# Designing a minibinder for an Lrp/AsnC family regulator

How can a small protein grip a surface that mixes oily side chains with polar backbone groups? Covering the first is favorable, but covering the second costs hydrogen bonds to water. This is the problem posed by a site of helix, strand and loop on an Lrp/AsnC family transcriptional regulator from a Gammaproteobacteria bacterium.

Target sequence: MTQLDRLDISILRYLQENSSISIQDLGAKVGLSATPCWRRVKRLQNEGLIRKQVALLDAKLLELDVNVFVHVKLTEHSDEVLKMFEESVANIPEVVECYSVSGDTDFLLRIVVADVATYETLLYKKLIRLREVGTLNSMFALRQVKYTTELPLAPVTAPR

Starting binder, 78 residues: MSERFRRLSRDYRLVRIRVFRVRSARGNVHIFIRYYLPIPGTGRYLVLVQQWRRGELVAERVYSTDDLFRIIEMEIVD

Backbone model:
């Protein structure tokens, strides 16, 4: 696995906050000139620690006002059925997260749509038509109390 | 979908939808959809229960409950 030093972790921390920071400014913040800073960022990208750089959009301003969390229980627990469900979900753009979970249900989805009526249509036209699905429990998020893409880097310590 | 759902969802805040796939004794697959809408100030919920078969709504009824986690049973219309 990639061994990260203190400068690498500092670079990752600043990039999580603002990926549009110039190499010069990033170098200044971590104590490097531009060239060695650029070299570290490139290595982190090439090694996959920086997977991609994307804009974060404001869903409310885009009128995507509804977050739905959906617990899914499949009709059976075979590898074939699990794989069918995973492929089906991959083709539904409104599903922005899908986790295989422990406990009484098999998957947890997060679905983003403009309004409740749109979610009802998605439910009827796509979700309940998935033959592998036994139950769906849809819960509407009332308020987003916290959301961040930043990973907690404190446990990720550089070796001495 | 149902005009009743549209009317209820305008007047009441939808808090939960539960969907169940059920196979009847005759082998037919039925889809039950339960919509839970709080009745303000009462601690109770309206529950619109729909039964679908082959993409057609075959039964629909409004119930009430004081338990958001209770599954209200509706007889299969086969």
């Amino acid at each position: 696995m990639t061994q990260l030093d203190r400068l690498d972790i500092s670079i990752l921390r600043y990039l999580q906050e603002n990926s549009s920071i110039s190499i010069q400014d990033l170098g200044a913040k971590v104590g490097l000139s531009a060239t060695p800073c650029w070299r570290r960022v490139k290595r982190l990208q090439n090694e996959g620690l920086i997977r991609k750089q994307v804009a974060l959009l404001d869903a409310k301003l885009l009128e995507l006002d509804v977050n739905v969390f959906v617990h899914v229980k499949l009709t059976e627990h075979s590898d074939e059925v699990l794989k069918m469900f995973e492929e089906s979900v991959a083709n539904i753009p409104e599903v922005v997260e899908c986790y295989s979970v422990s406990g009484d249900t098999d998957f947890l989805l997060r679905i983003v749509v403009a309004d409740v009526a749109t979610y009802e249509t998605l439910l009827y036209k796509k979700l309940i038509r998935l033959r592998e699905v036994g139950t769906l429990n849809s819960m509407f998020a009332l308020r987003q109390v916290k959301y961040t893409t930043e990973l907690p880097l404190a446990p990720v310590t550089a070796p001495r | 979908m149902s005009e009743r759902f549209r009317r209820l969802s305008r007047d009441y805040r939808l808090v939960r939808i539960r969907v169940f796939r059920v196979r009847s004794a005759r082998g037919n697959v039925h889809i039950f959809i339960r919509y839970y809408l709080p009745i303000p100030g009462t601690g109770r919920y309206l529950v619109l229960v729909q039964q679908w078969r082959r993409g057609e709504l075959v039964a629909e009824r409004v119930y009430s409950t004081d338990d958001l986690f209770r599954i209200i049973e509706m007889e299969i219309v086969d």

All structures here are modeled, and their effects on binding are estimates that no experiment has checked. Each mutation is made in the binder and judged against the best design so far.

## 1. W52Y

Binder W52, in strand 3, rests against target Y124. What does a smaller aromatic ring do?

Result: Predicted affinity is about the same, and W52 stays. Tyrosine also reaches Y124, so either ring seems adequate.

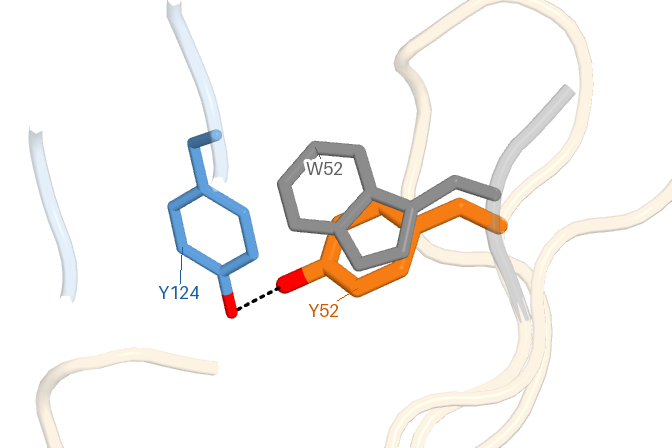
W52Y beside target Y124, with the old side chain gray, the new one orange and the target blue. In every panel, a dashed line is a polar contact in that particular model; some don't hold up in repeat predictions, and the text doesn't count them.

## 2. R21D

Binder R21, in strand 1, hydrogen-bonds to the backbone of target I128, L130 and V133. It also touches target G134 and pairs with it backbone to backbone. What follows from reversing its charge?

Result: The mutation is predicted to weaken binding and is dropped. The model cannot place the binder reliably. Aspartate probably fails because it is short and cannot donate hydrogen bonds to backbone carbonyls.

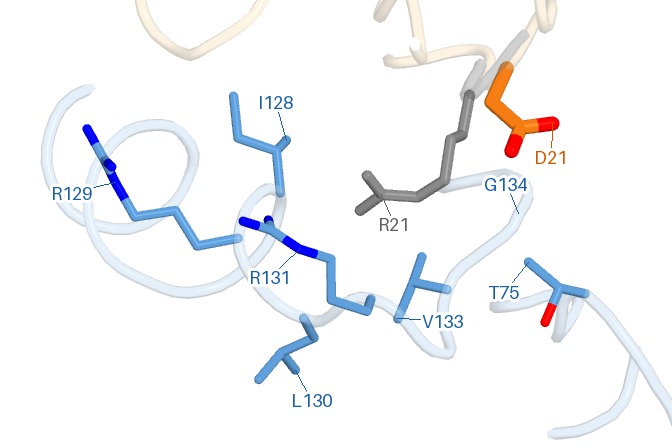
R21D overlaid on the earlier pose, with target T75, I128 to R131, V133 and G134.

## 3. S9E

Binder S9, in helix 1, has no consistent target contact. Does glutamate make a difference?

Result: Predicted affinity increases, and S9E is kept. E9 has no steady partner either, so local contacts do not explain the gain. Elsewhere, binder R13, R21 and H30 gain contacts with target L142, R131 and I128, respectively, while binder F5, R16 and V19 lose packing against target E120, M139 and L136.

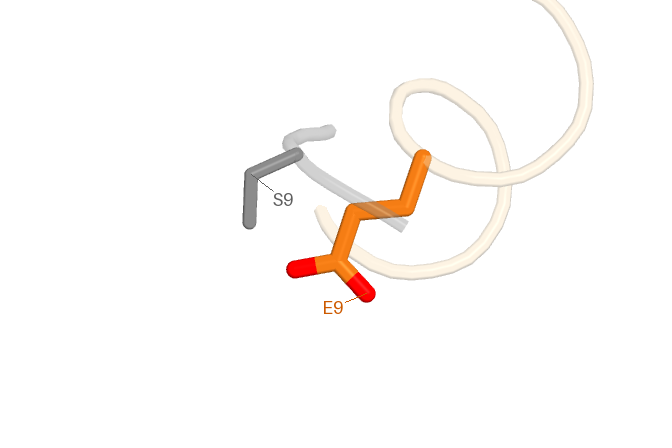
S9E, with no target residue close enough to draw.

## 4. F5L

Binder F5, in helix 1, now lacks a steady target contact. What if leucine replaces its ring?

Result: By the model, binding is about as likely as before, and F5 remains. Leucine likewise finds no lasting partner.

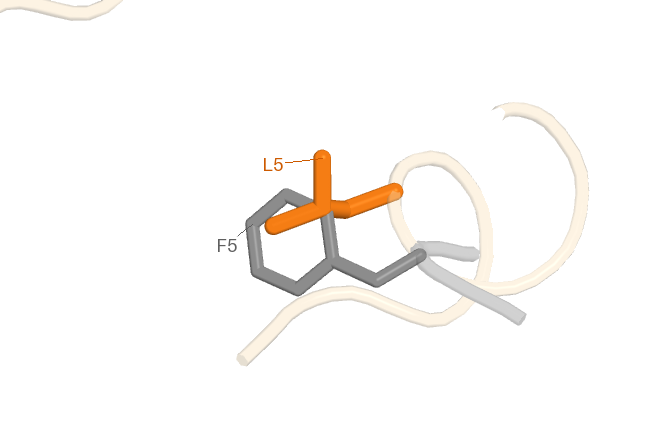
F5L, with no target residue in drawing range.

## 5. R21A

In this design, binder R21 hydrogen-bonds to the backbone of target R131 and V133 and pairs with G134. What happens when it is trimmed to a methyl group?

Result: Predicted affinity decreases sharply, so R21 stays. No dependable binding arrangement emerges. Alanine adds no negative charge, which suggests that losing arginine is costly in itself.

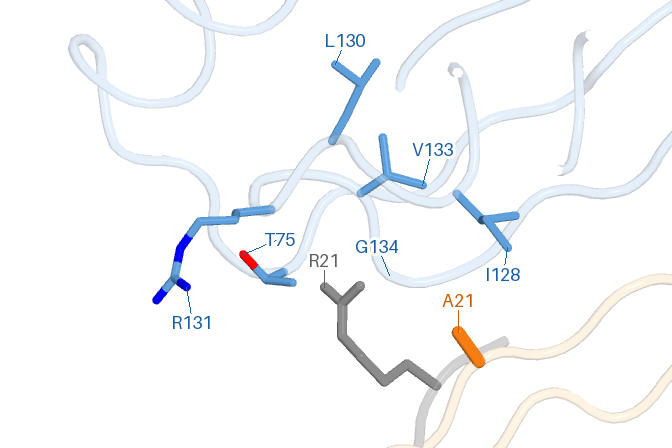
R21A overlaid on the earlier pose, with target T75, I128, L130, R131, V133 and G134.

## 6. R18Y

Binder R18, in strand 1, lies against target N137. How does tyrosine compare?

Result: R18Y is predicted to strengthen binding and is carried forward. Y18 touches both T135 and N137 on the target, although binder R21 loses its backbone bond to target G134. The flat ring may cover these small polar side chains better than flexible arginine does.

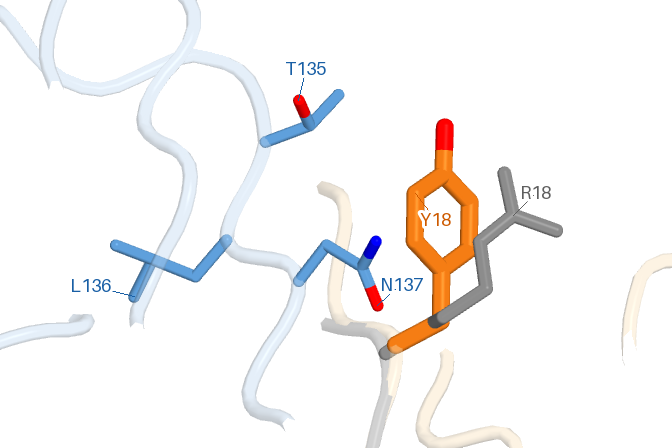
R18Y with target T135, L136 and N137.

## 7. E3Y

Binder E3, in helix 1, makes no lasting contact with the target. What does tyrosine do here?

Result: Predicted affinity hardly moves, and E3 is retained. The ring does not engage the target either.

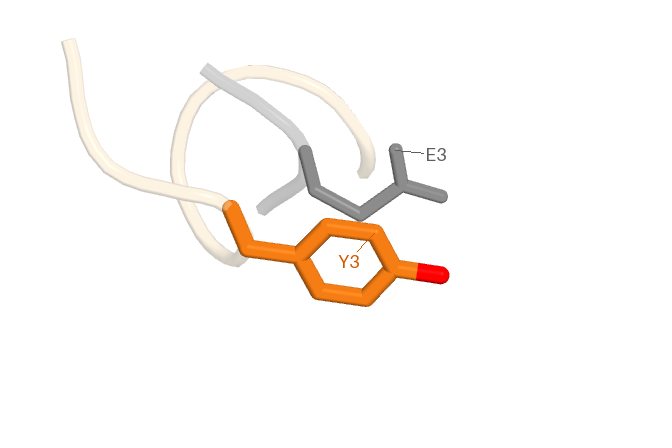
E3Y, with no target residue near enough to show.

## 8. F20E

Binder F20, in strand 1, leans on target T135. What comes of trading its ring for a carboxylate?

Result: The design is more likely to bind, by the model, and F20E is kept. E20 still touches T135. Binder M1, I17 and V19 gain packing against target E120, Y119 and L136, respectively, while binder H30 and F32 lose target I128, and F32 also loses L123. A polar side chain may suit the neighboring threonine better, though the wider repacking could also contribute.

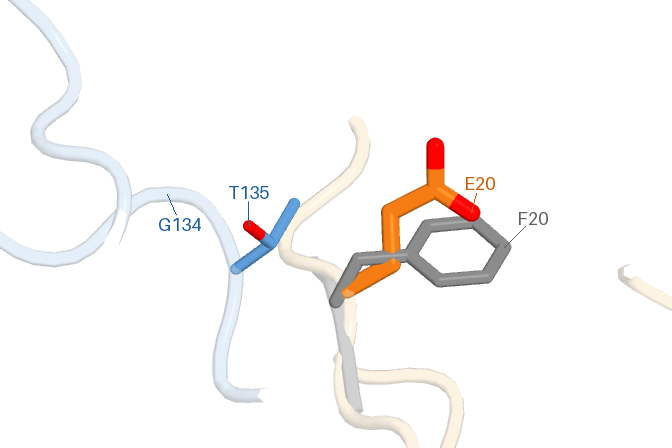
F20E with target G134 and T135.

## 9. V19D

Binder V19, in strand 1, sits among target L123, I128 and L136 and pairs with the L136 backbone. How does aspartate fare?

Result: It is predicted to weaken binding greatly and is discarded. The backbone bond and I128 contact survive, but packing with L123 and L136 disappears. Burying a charge among these hydrocarbon side chains is probably expensive.

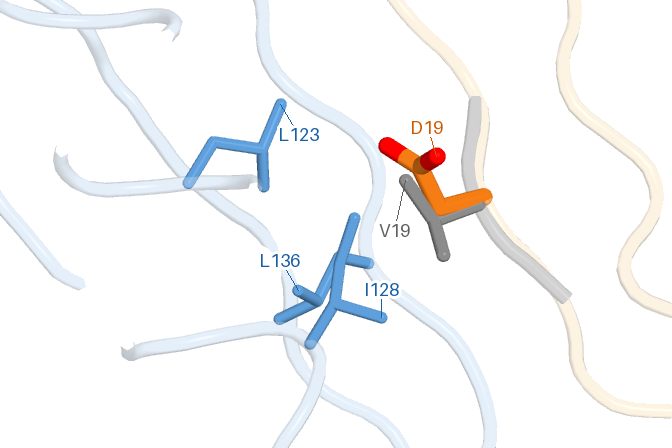
V19D with target L123, I128 and L136.

## 10. E9S

Binder E9 now touches target V116 and lies near the like-charged target E120. What does returning to serine do?

Result: Predicted affinity is essentially unchanged, so E9 stays. Serine has no steady contact. Lost packing may offset relieved repulsion, and glutamate's earlier advantage seems to depend on the surrounding design.

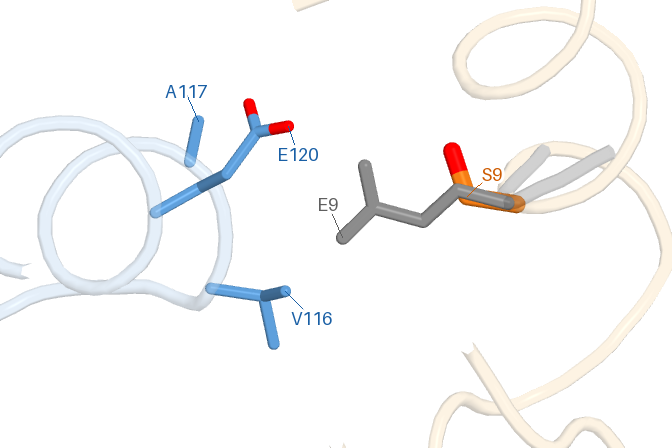
E9S with target V116, A117 and E120.

## 11. R21T

Binder R21 again hydrogen-bonds to the backbone of target I128, L130 and V133, while touching and pairing with G134. Can a small polar residue fill the role?

Result: The design is less likely to bind, by the model, and R21 remains. Threonine keeps only the backbone pairing with G134, probably because its hydroxyl cannot reach the target loop.

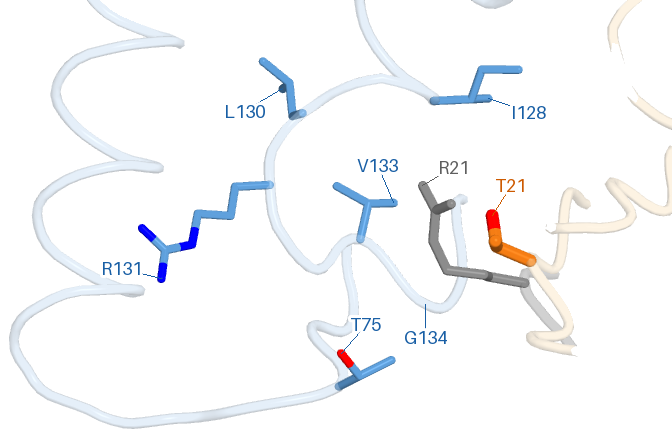
R21T with target T75, I128, L130, R131, V133 and G134.

## 12. R4L

Binder R4, in helix 1, has no regular partner on the target. Does leucine change anything?

Result: Predicted affinity increases, and R4L is adopted. Leucine has no regular partner either, leaving the gain unexplained by contacts. An effect on the binder's own helix is one possibility.

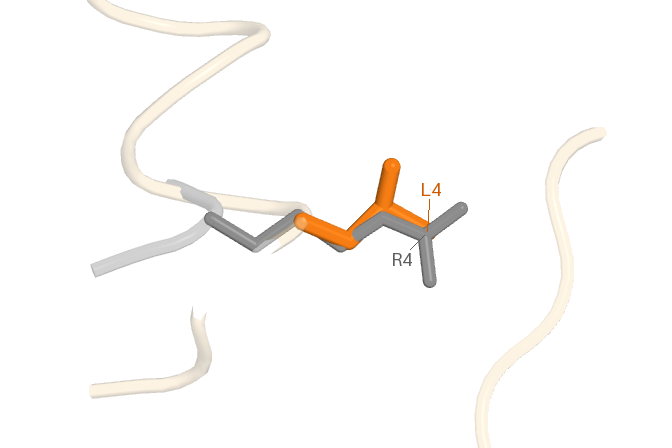
R4L, with no target residue close enough to draw.

## 13. L14I

Binder L14, in the loop before strand 1, meets target F140. What happens when the side chain branches closer to the backbone?

Result: Predicted binding holds about level, and L14 stays. Isoleucine only grazes target E120 and F140, suggesting that close packing here is not critical.

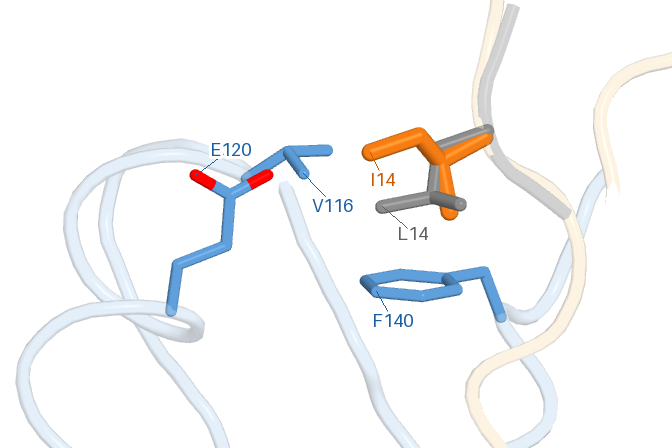
L14I with target V116, E120 and F140.

## 14. I17H

Binder I17, in strand 1, nestles against target Y119, L123 and F140 and pairs with the S138 backbone. How does histidine suit these partly aromatic surroundings?

Result: Predicted affinity decreases steeply, so I17 is retained. Histidine keeps the backbone bond and L123 contact but exchanges both aromatic partners for target E120. Among other shifts, binder V19 and I31 lose packing with target L136 and I128, respectively. The polar ring likely fits this hydrophobic patch poorly.

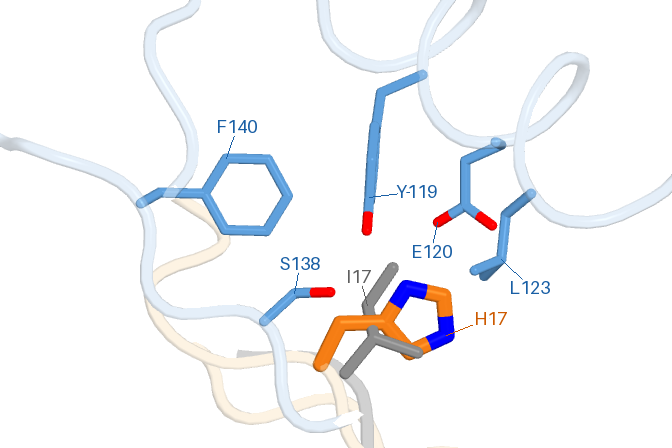
I17H with target Y119, E120, L123, S138 and F140.

## 15. R16Y

Binder R16, in strand 1, hydrogen-bonds to target N137 and lies along M139. What does tyrosine bring to this position?

Result: By the model, the design is much less likely to bind, and R16 stays. Tyrosine keeps the hydrogen bond and touches target N137, S138 and M139, so its own contacts do not explain the drop. Binder F69 loses target M139, hinting that the ring disturbs nearby packing.

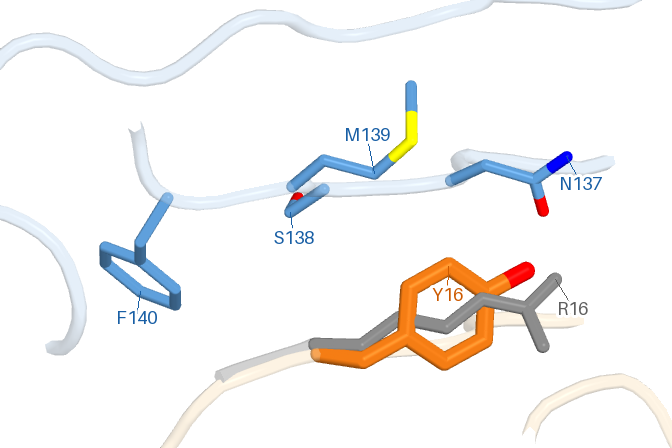
R16Y with target N137, S138, M139 and F140.

## 16. R21A

Binder R21 still engages the backbone of target I128, L130, V133 and G134. How does alanine fare with R4L/R18Y/F20E now in place?

Result: It is again predicted to weaken binding severely and is rejected. The binder's placement becomes uncertain, suggesting that gains elsewhere cannot replace arginine's hydrogen bonds.

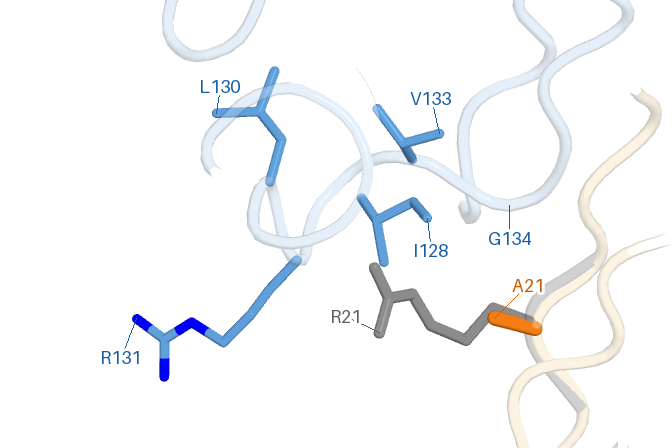
R21A overlaid on the earlier pose, with target I128, L130, R131, V133 and G134.

## What this target wants

The best design overall carries R4L/S9E/R18Y/F20E and is predicted to bind far better than the start.

Final sequence: MSELFRRLERDYRLVRIYVERVRSARGNVHIFIRYYLPIPGTGRYLVLVQQWRRGELVAERVYSTDDLFRIIEMEIVD

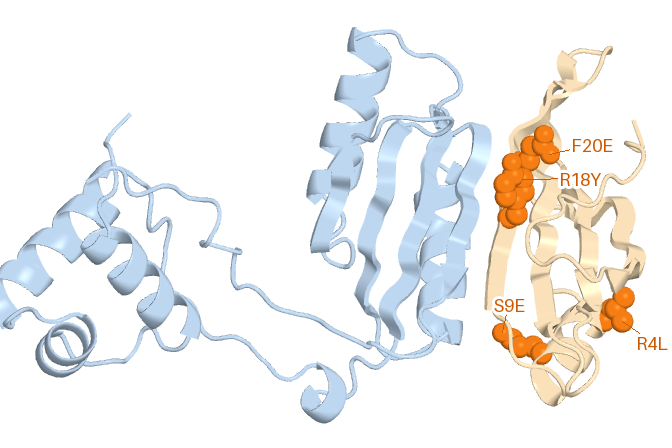
The final complex, with the target pale blue, the binder pale orange and side chains that differ from the start as orange spheres.

The predictions favor a binder strand that pairs with the target's, joining binder V15, I17, V19 and R21 to the backbone of target F140, S138, L136 and G134. Pairing alone appears insufficient, since V19D, I17H and R21T each keep their backbone bond yet lose predicted affinity.

The favored side chains are branched and hydrophobic at binder positions 17 and 19, facing target Y119, L123, I128, L136 and F140, with arginine at 21 to reach the backbone of the target loop. On the strand's other face, the model prefers arginine at 16, tyrosine at 18 and glutamate at 20. It also favors leucine at 4 and, less consistently, glutamate at 9, for unclear reasons, and tolerates the mutations tried at 3, 5, 14 and 52.

The predictions argue against polar or charged residues at binder positions 17 and 19, short side chains at 21, and tyrosine at 16.